Biochemist: The target is shikimate kinase from Phascolarctobacterium: MKNIVLIGMPGCGKSTFGKRMAKRLQLPFYDADTVLEEREQRTIKAFFAESEDAFRAAETRTLAYLAECDGAVIATGGGAVKRAENMELLKRGGVVVFIDRKPENIIGCIAGDARPLLAADKQKLYTLYNERIALYRRYADYTIDNNGDFGRVLHELLNIAAKLEG

The starting antibody Fv, numbered sequentially along each chain, is: VH: EVQLQQSGAELVRAGSSVKMSCKASGYTFTHFHMNWVKQRPGQGLEWIGYIWIPFGWIKYNEKFKGKTTLTVDKSSSTAYMQLRSLTSEDSAVYFCARMVRFGGDDEKDYWGQGTTLTVSS VL: DIQMTQTTSSLSASLGDRVTISCRASQDIDNRLNWYQQKPDGTVSLLIYYANNLQSGVPSRFSGSGSGTDYSLTISNLEQEDIATYFCQQYSLGGRTFGGGTKLEIK

Structural biologist: All structures and binding effects here are computed predictions, not measurements.

Biochemist: I only have budget for variants that improve binding. Does VH Y50K with VL L93K qualify?

Structural biologist: It doesn't; predicted binding falls sharply. In the starting design, VH Y50 in CDR-H2 grazes target E38, while VL L93 in CDR-L3 rests against target E37, Q41, R42 and T43, with a backbone hydrogen bond to Q41. The variant has no reliable pose, so contacts cannot explain the loss.

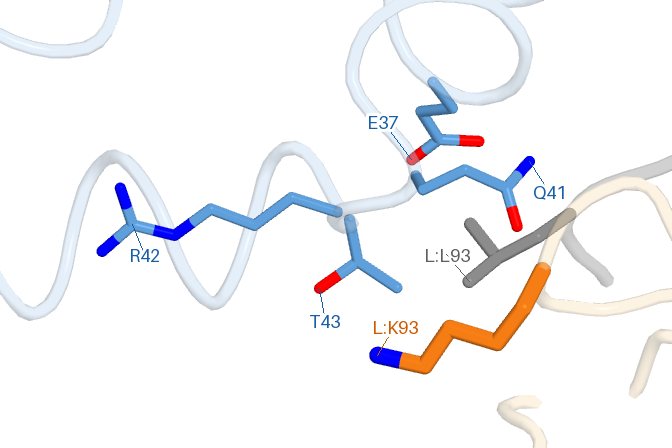
VL L93K overlaid on the earlier pose near target E37, Q41, R42 and T43, with the old side chain gray, the new orange and the target blue. Throughout, dashed lines are the polar contacts of just the one model drawn; some don't hold up in repeat predictions, and the text doesn't count them.

Biochemist: Does VH F102E with VL L93V reduce binding?

Structural biologist: No, it increases predicted binding, and this becomes the baseline. VH F102 in CDR-H3 lay against target K19, F29, D31 and T34. Glutamate forms a salt bridge with K19 and a hydrogen bond to T34, which may outweigh sitting near the negative D31. The smaller VL V93 still contacts target Q41 and R42, and VH Y50 gains a hydrogen bond to target E38. Neither change can take sole credit.

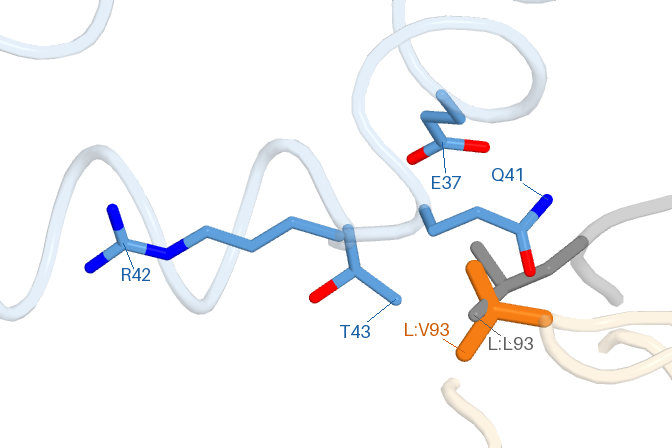
VL L93V beside target E37, Q41, R42 and T43.

Biochemist: Can I order VH W57L, R101N and E102S without worrying about losing binding?

Structural biologist: No, binding likely drops steeply. VH W57 in CDR-H2 spans target V35, R39 and Y65, whereas leucine reaches only R39. In CDR-H3, N101 gives up the salt bridge to target E38, and S102 the one to target K19. Shorter, uncharged side chains seem to cost both surface coverage and charge pairing.

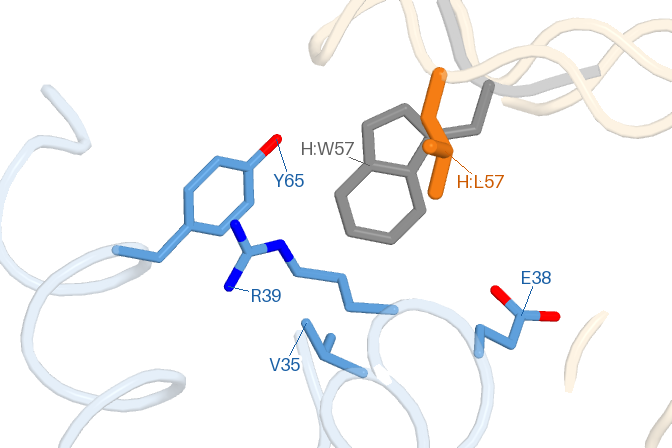
VH W57L with target V35, E38, R39 and Y65.

Biochemist: Does VH E102R with VH D105L earn a place in my budget?

Structural biologist: It doesn't; modelled binding goes far down. Arginine at VH 102 cannot pair with the positive target K19 and only brushes target T34. Further along CDR-H3, D105 skimmed target R20, while leucine settles against target K19 and F29. VH D106 also loses its salt bridge to R20. The new hydrophobic contact apparently cannot replace those charge pairs.

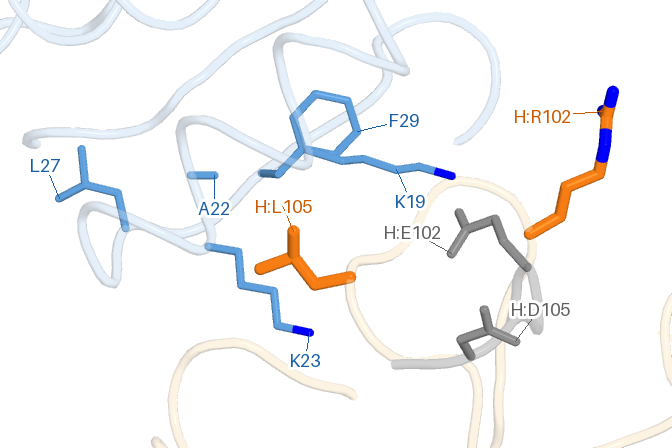
VH D105L and E102R near target K19, A22, K23, L27 and F29, with the old binder overlaid on the new pose.

Biochemist: Does VH E102T with VH D106N weaken binding?

Structural biologist: Yes, the prediction is weaker. VH T102 hydrogen bonds to target K19 and touches target T34, but the salt bridge is gone. VH N106 trades its predecessor's salt bridge with target R20 for glancing contact with R20 and K23. This suggests that the basic patch wants negative charge, beyond simple polarity.

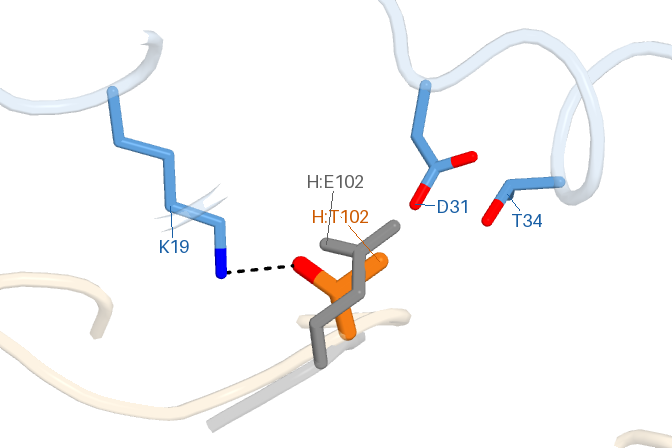
VH E102T with target K19, D31 and T34.

Biochemist: Is VH R101G with VL V93T safe to order?

Structural biologist: No, expect a large loss of binding. VH R101 lay against target T34 and paired with target E38; glycine holds neither and may loosen CDR-H3. VH D106 also loses target R20. VL T93, shaped much like valine, keeps target Q41 and R42, so I suspect the missing arginine, though it is not tested alone.

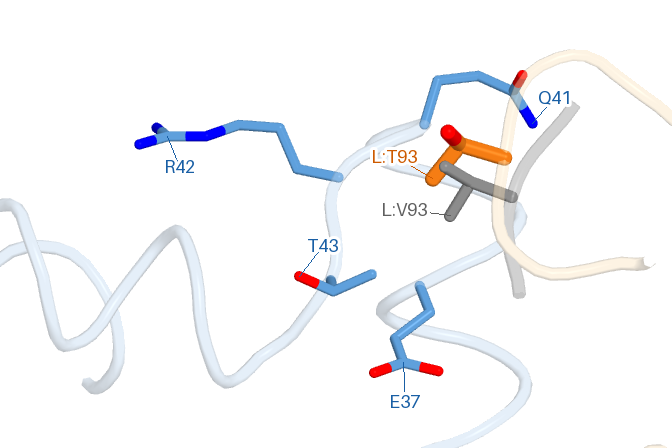
VL V93T beside target E37, Q41, R42 and T43.

Biochemist: Does VH F55Y with VL R32N qualify as an improvement?

Structural biologist: It doesn't; computed binding is much worse. In the baseline, VH F55 in CDR-H2 nestles against target Y30 and Y65, and VL R32 in CDR-L1 forms a salt bridge with target E37. Tyrosine adds a hydroxyl and asparagine removes a charge. Either could matter, but the variant's placement is too uncertain to say.

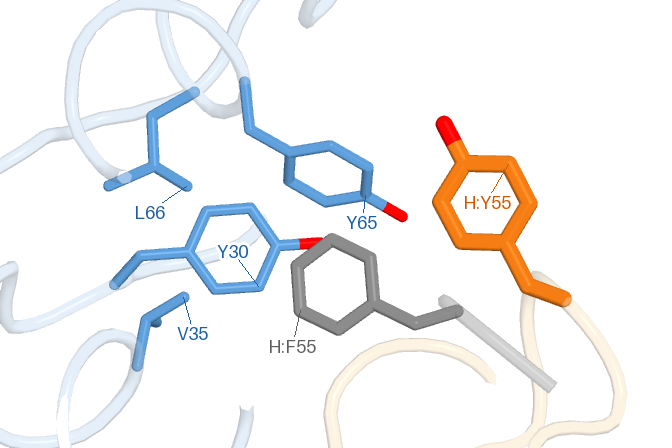
VH F55Y overlaid on the earlier pose near target Y30, V35, Y65 and L66.

Biochemist: Does VH H33Q with VH D105E reduce binding?

Structural biologist: No, predicted binding rises, making this the baseline. VH H33 in CDR-H1 grazed target E38, and glutamine has no stable contact here. VH E105 turns a marginal contact with target R20 into a salt bridge, plausibly through its longer reach. VH E102 also sits more snugly against target D31 and T34. The gain belongs to the pair of changes.

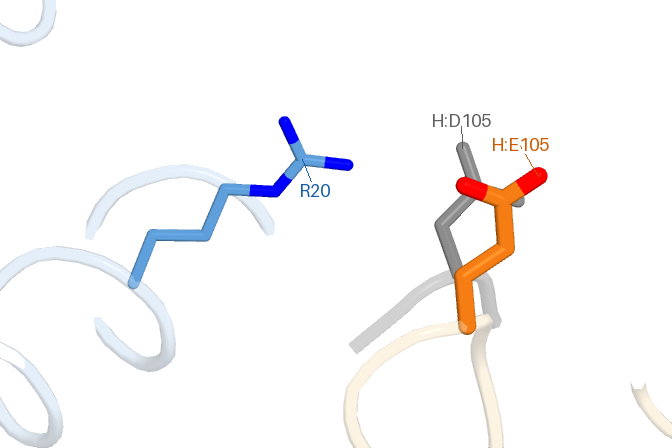
VH D105E with target R20.

Biochemist: Can I order VH W52Y with VH K59P without risking binding?

Structural biologist: No, binding is predicted to drop heavily. Both are in CDR-H2. W52 presses against target V35 and E38, which the smaller tyrosine only skims. K59 hydrogen bonds to the backbone of target E38 and leans on target Q41. Proline cannot donate that bond, hardly reaches Q41 and may distort the binder's backbone.

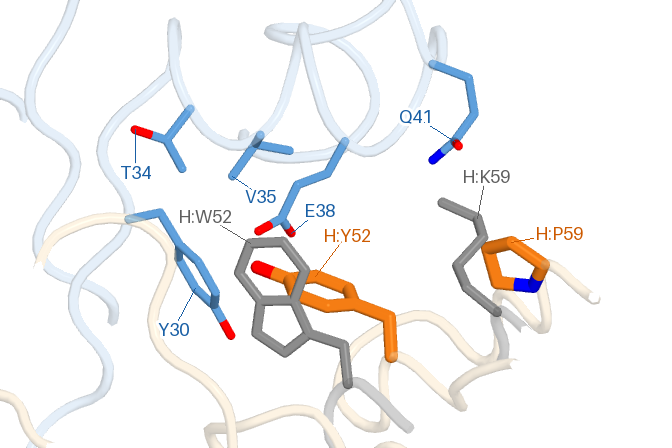
VH W52Y and K59P with target Y30, T34, V35, E38 and Q41.

Biochemist: Does VH K108R with VL G95S make the budget?

Structural biologist: It doesn't; predicted binding is about flat, so the baseline stays. Neither lysine nor arginine at VH 108, in CDR-H3, engages the target steadily. Serine at VL 95, in CDR-L3, loses glycine's faint touch on target Q41. Gains and losses elsewhere seem to cancel.

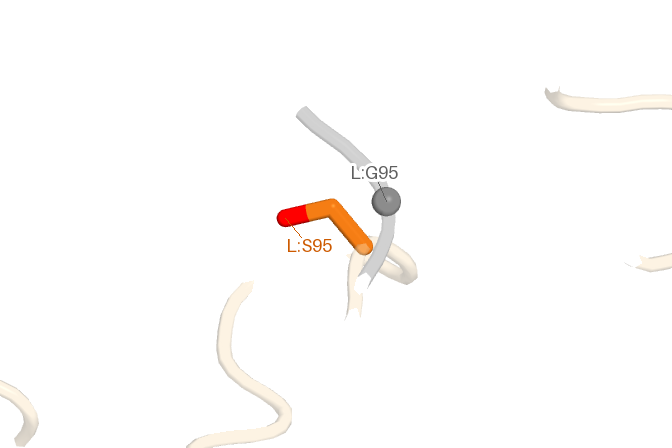
VL G95S, with no target residue close enough to draw.

Biochemist: Do those two, VH K108R and VL G95S, reduce binding when joined by VL S92I?

Structural biologist: No, modelled binding increases, and all three enter the baseline. VL S92 in CDR-L3 scarcely reached target T43, while isoleucine sits against it, probably helped by its larger nonpolar surface. VH R108 and VL S95 still make little or no contact. Since those two were neutral together, S92I accounts for the gain in this background. VH Q33 now hydrogen bonds to target E38, and VH F55 reaches target V35.

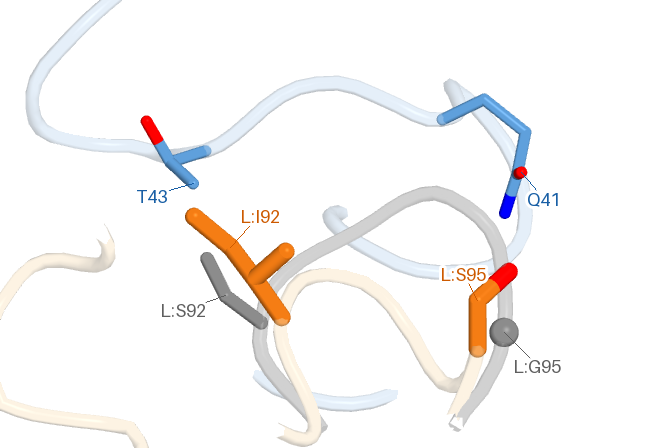
VL S92I and G95S with target Q41 and T43.

Biochemist: Could I order VH W52M with VL D28K and keep my binding?

Structural biologist: No, binding likely drops. Methionine at VH 52 contacts target Y30 instead of V35 and E38, and VH W57 loses a hydrogen bond to target Y65. VL D28 in CDR-L1 had a salt bridge with target K45; lysine, carrying the same charge as K45, finds no partner. As with tyrosine earlier, tryptophan's broad ring at VH 52 looks hard to replace.

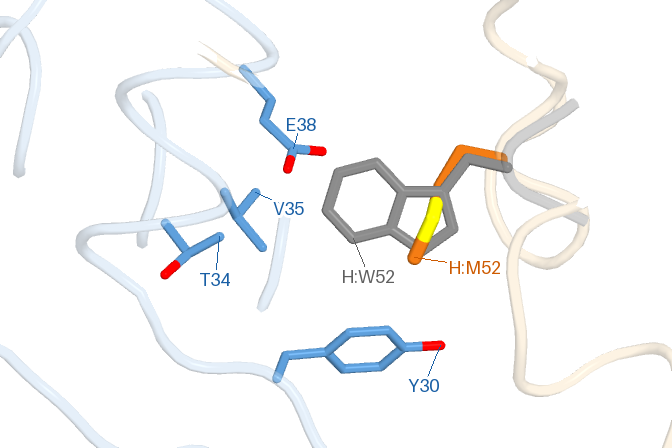
VH W52M with target Y30, T34, V35 and E38.

Biochemist: Is VH Q33K with VL G94K worth my budget?

Structural biologist: It isn't; computed binding falls a long way. VH K33 converts a hydrogen bond with target E38 into a salt bridge. VL 94, in CDR-L3, goes from brushing E38 to brushing target Q41. VH R101 and VL R96 gain salt bridges too, while VH K59 loses its hydrogen bond to Q41. The contacts don't readily explain so large a loss, though positive charge may be crowding around E38.

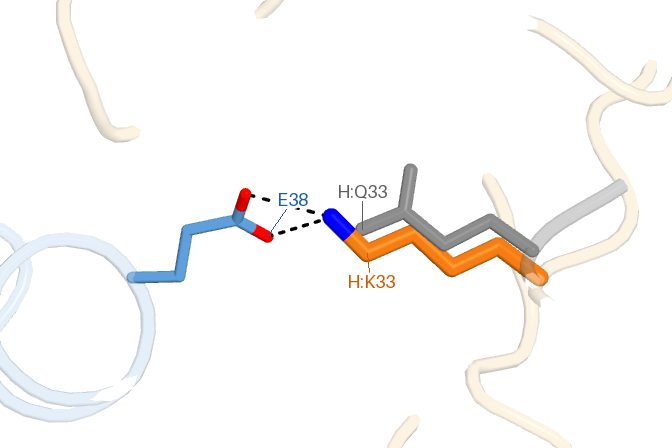
VH Q33K with target E38.

Biochemist: Does VH K59I with VL G94A lower binding?

Structural biologist: Yes, it lowers predicted binding. VH K59 lay along target Q41 and hydrogen bonded to it, whereas isoleucine has no polar tip and only grazes it. VL A94 makes closer contact with target E38 than glycine did, but that apparently doesn't compensate. VH F55 also slips off target V35.

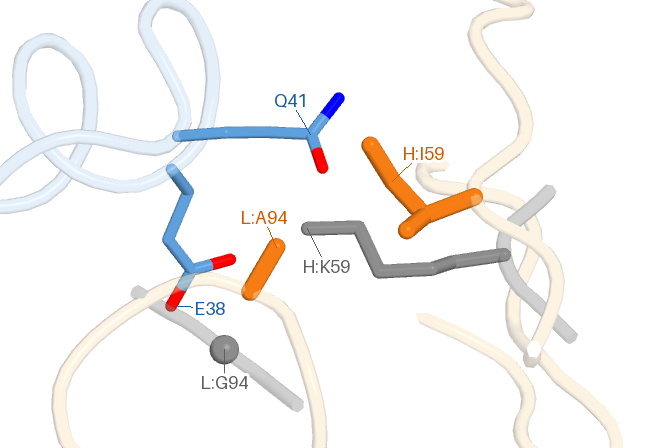
VH K59I and VL G94A with target E38 and Q41.

Biochemist: Can I order VH R101W with VH E102I without worrying about binding?

Structural biologist: No, binding is expected to drop sharply. VH W101 covers target T34 and V35, and VH I102 covers target K19, F29, D31 and T34. But the salt bridges to target E38 and K19 disappear, along with the hydrogen bond to T34. Nonpolar bulk seems a poor substitute for matched charges here.

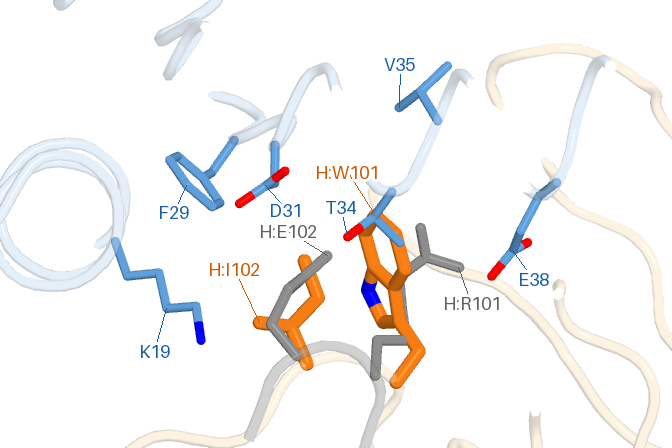
VH E102I and R101W with target K19, F29, D31, T34, V35 and E38.

Biochemist: Does VH G103E with VH E105R qualify for the budget?

Structural biologist: It doesn't; predicted binding goes down. The backbone of VH G103 in CDR-H3 hydrogen bonded to target K19, while glutamate only skims target S15 and K19. VH E105, which in this baseline just grazes target R20, becomes an arginine with no lasting contact. VH E107 also loses a salt bridge to K19. The loop may need glycine's flexibility, and arginine may be repelled by this basic patch.

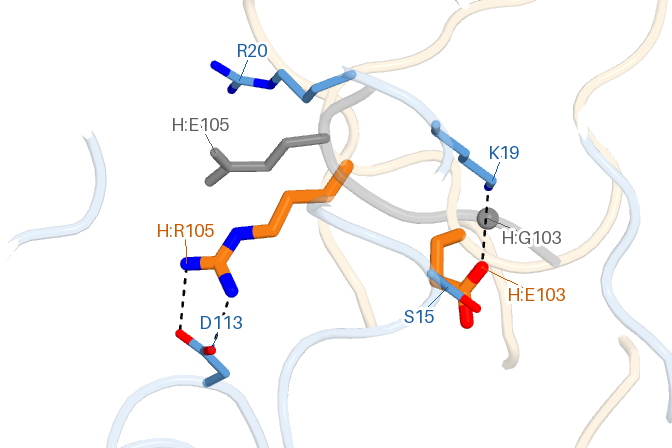
VH G103E and E105R with target S15, K19, R20 and D113.

Biochemist: Which design comes out best overall?

Structural biologist: The one carrying VH H33Q, F102E, D105E and K108R with VL S92I, L93V and G95S. It is predicted to bind far better than the start, with a confidently modelled interface.

Its sequence is: VH: EVQLQQSGAELVRAGSSVKMSCKASGYTFTHFQMNWVKQRPGQGLEWIGYIWIPFGWIKYNEKFKGKTTLTVDKSSSTAYMQLRSLTSEDSAVYFCARMVREGGEDERDYWGQGTTLTVSS VL: DIQMTQTTSSLSASLGDRVTISCRASQDIDNRLNWYQQKPDGTVSLLIYYANNLQSGVPSRFSGSGSGTDYSLTISNLEQEDIATYFCQQYIVGSRTFGGGTKLEIK

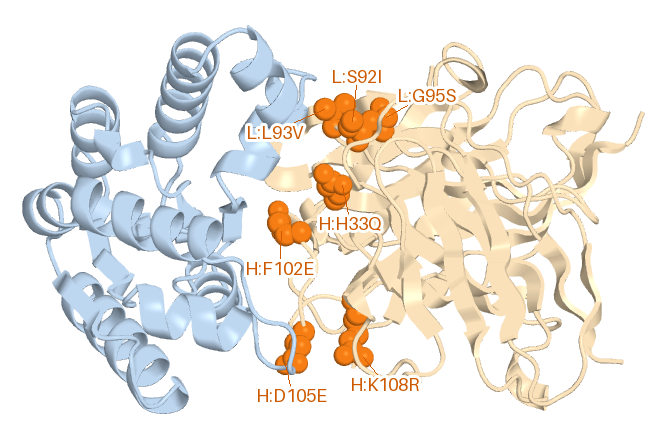
The final complex, with the target pale blue, the binder pale orange and side chains that differ from the start as orange spheres.

Biochemist: So what does this target want from a binder?

Structural biologist: The predictions favor an acidic CDR-H3 facing target K19 and R20, through VH E102, D106 and E107, with glycine at VH 103. They also favor VH R101 opposite target E38, VL R32 opposite target E37 and VL D28 opposite target K45.

The aromatic VH W52, F55 and W57 cover the patch around target Y30, V35 and Y65. VH Q33 and Y50 hydrogen bond to target E38, and VH K59 to target Q41. Branched nonpolar side chains at VL 92 and 93 suit the target's Q41 to T43 loop.

Most changes come in groups, so individual roles remain inferences. Still, the predictions argue against shrinking the tryptophans, neutralizing or reversing paired charges, or adding lysines around target E38, even when a new salt bridge appears.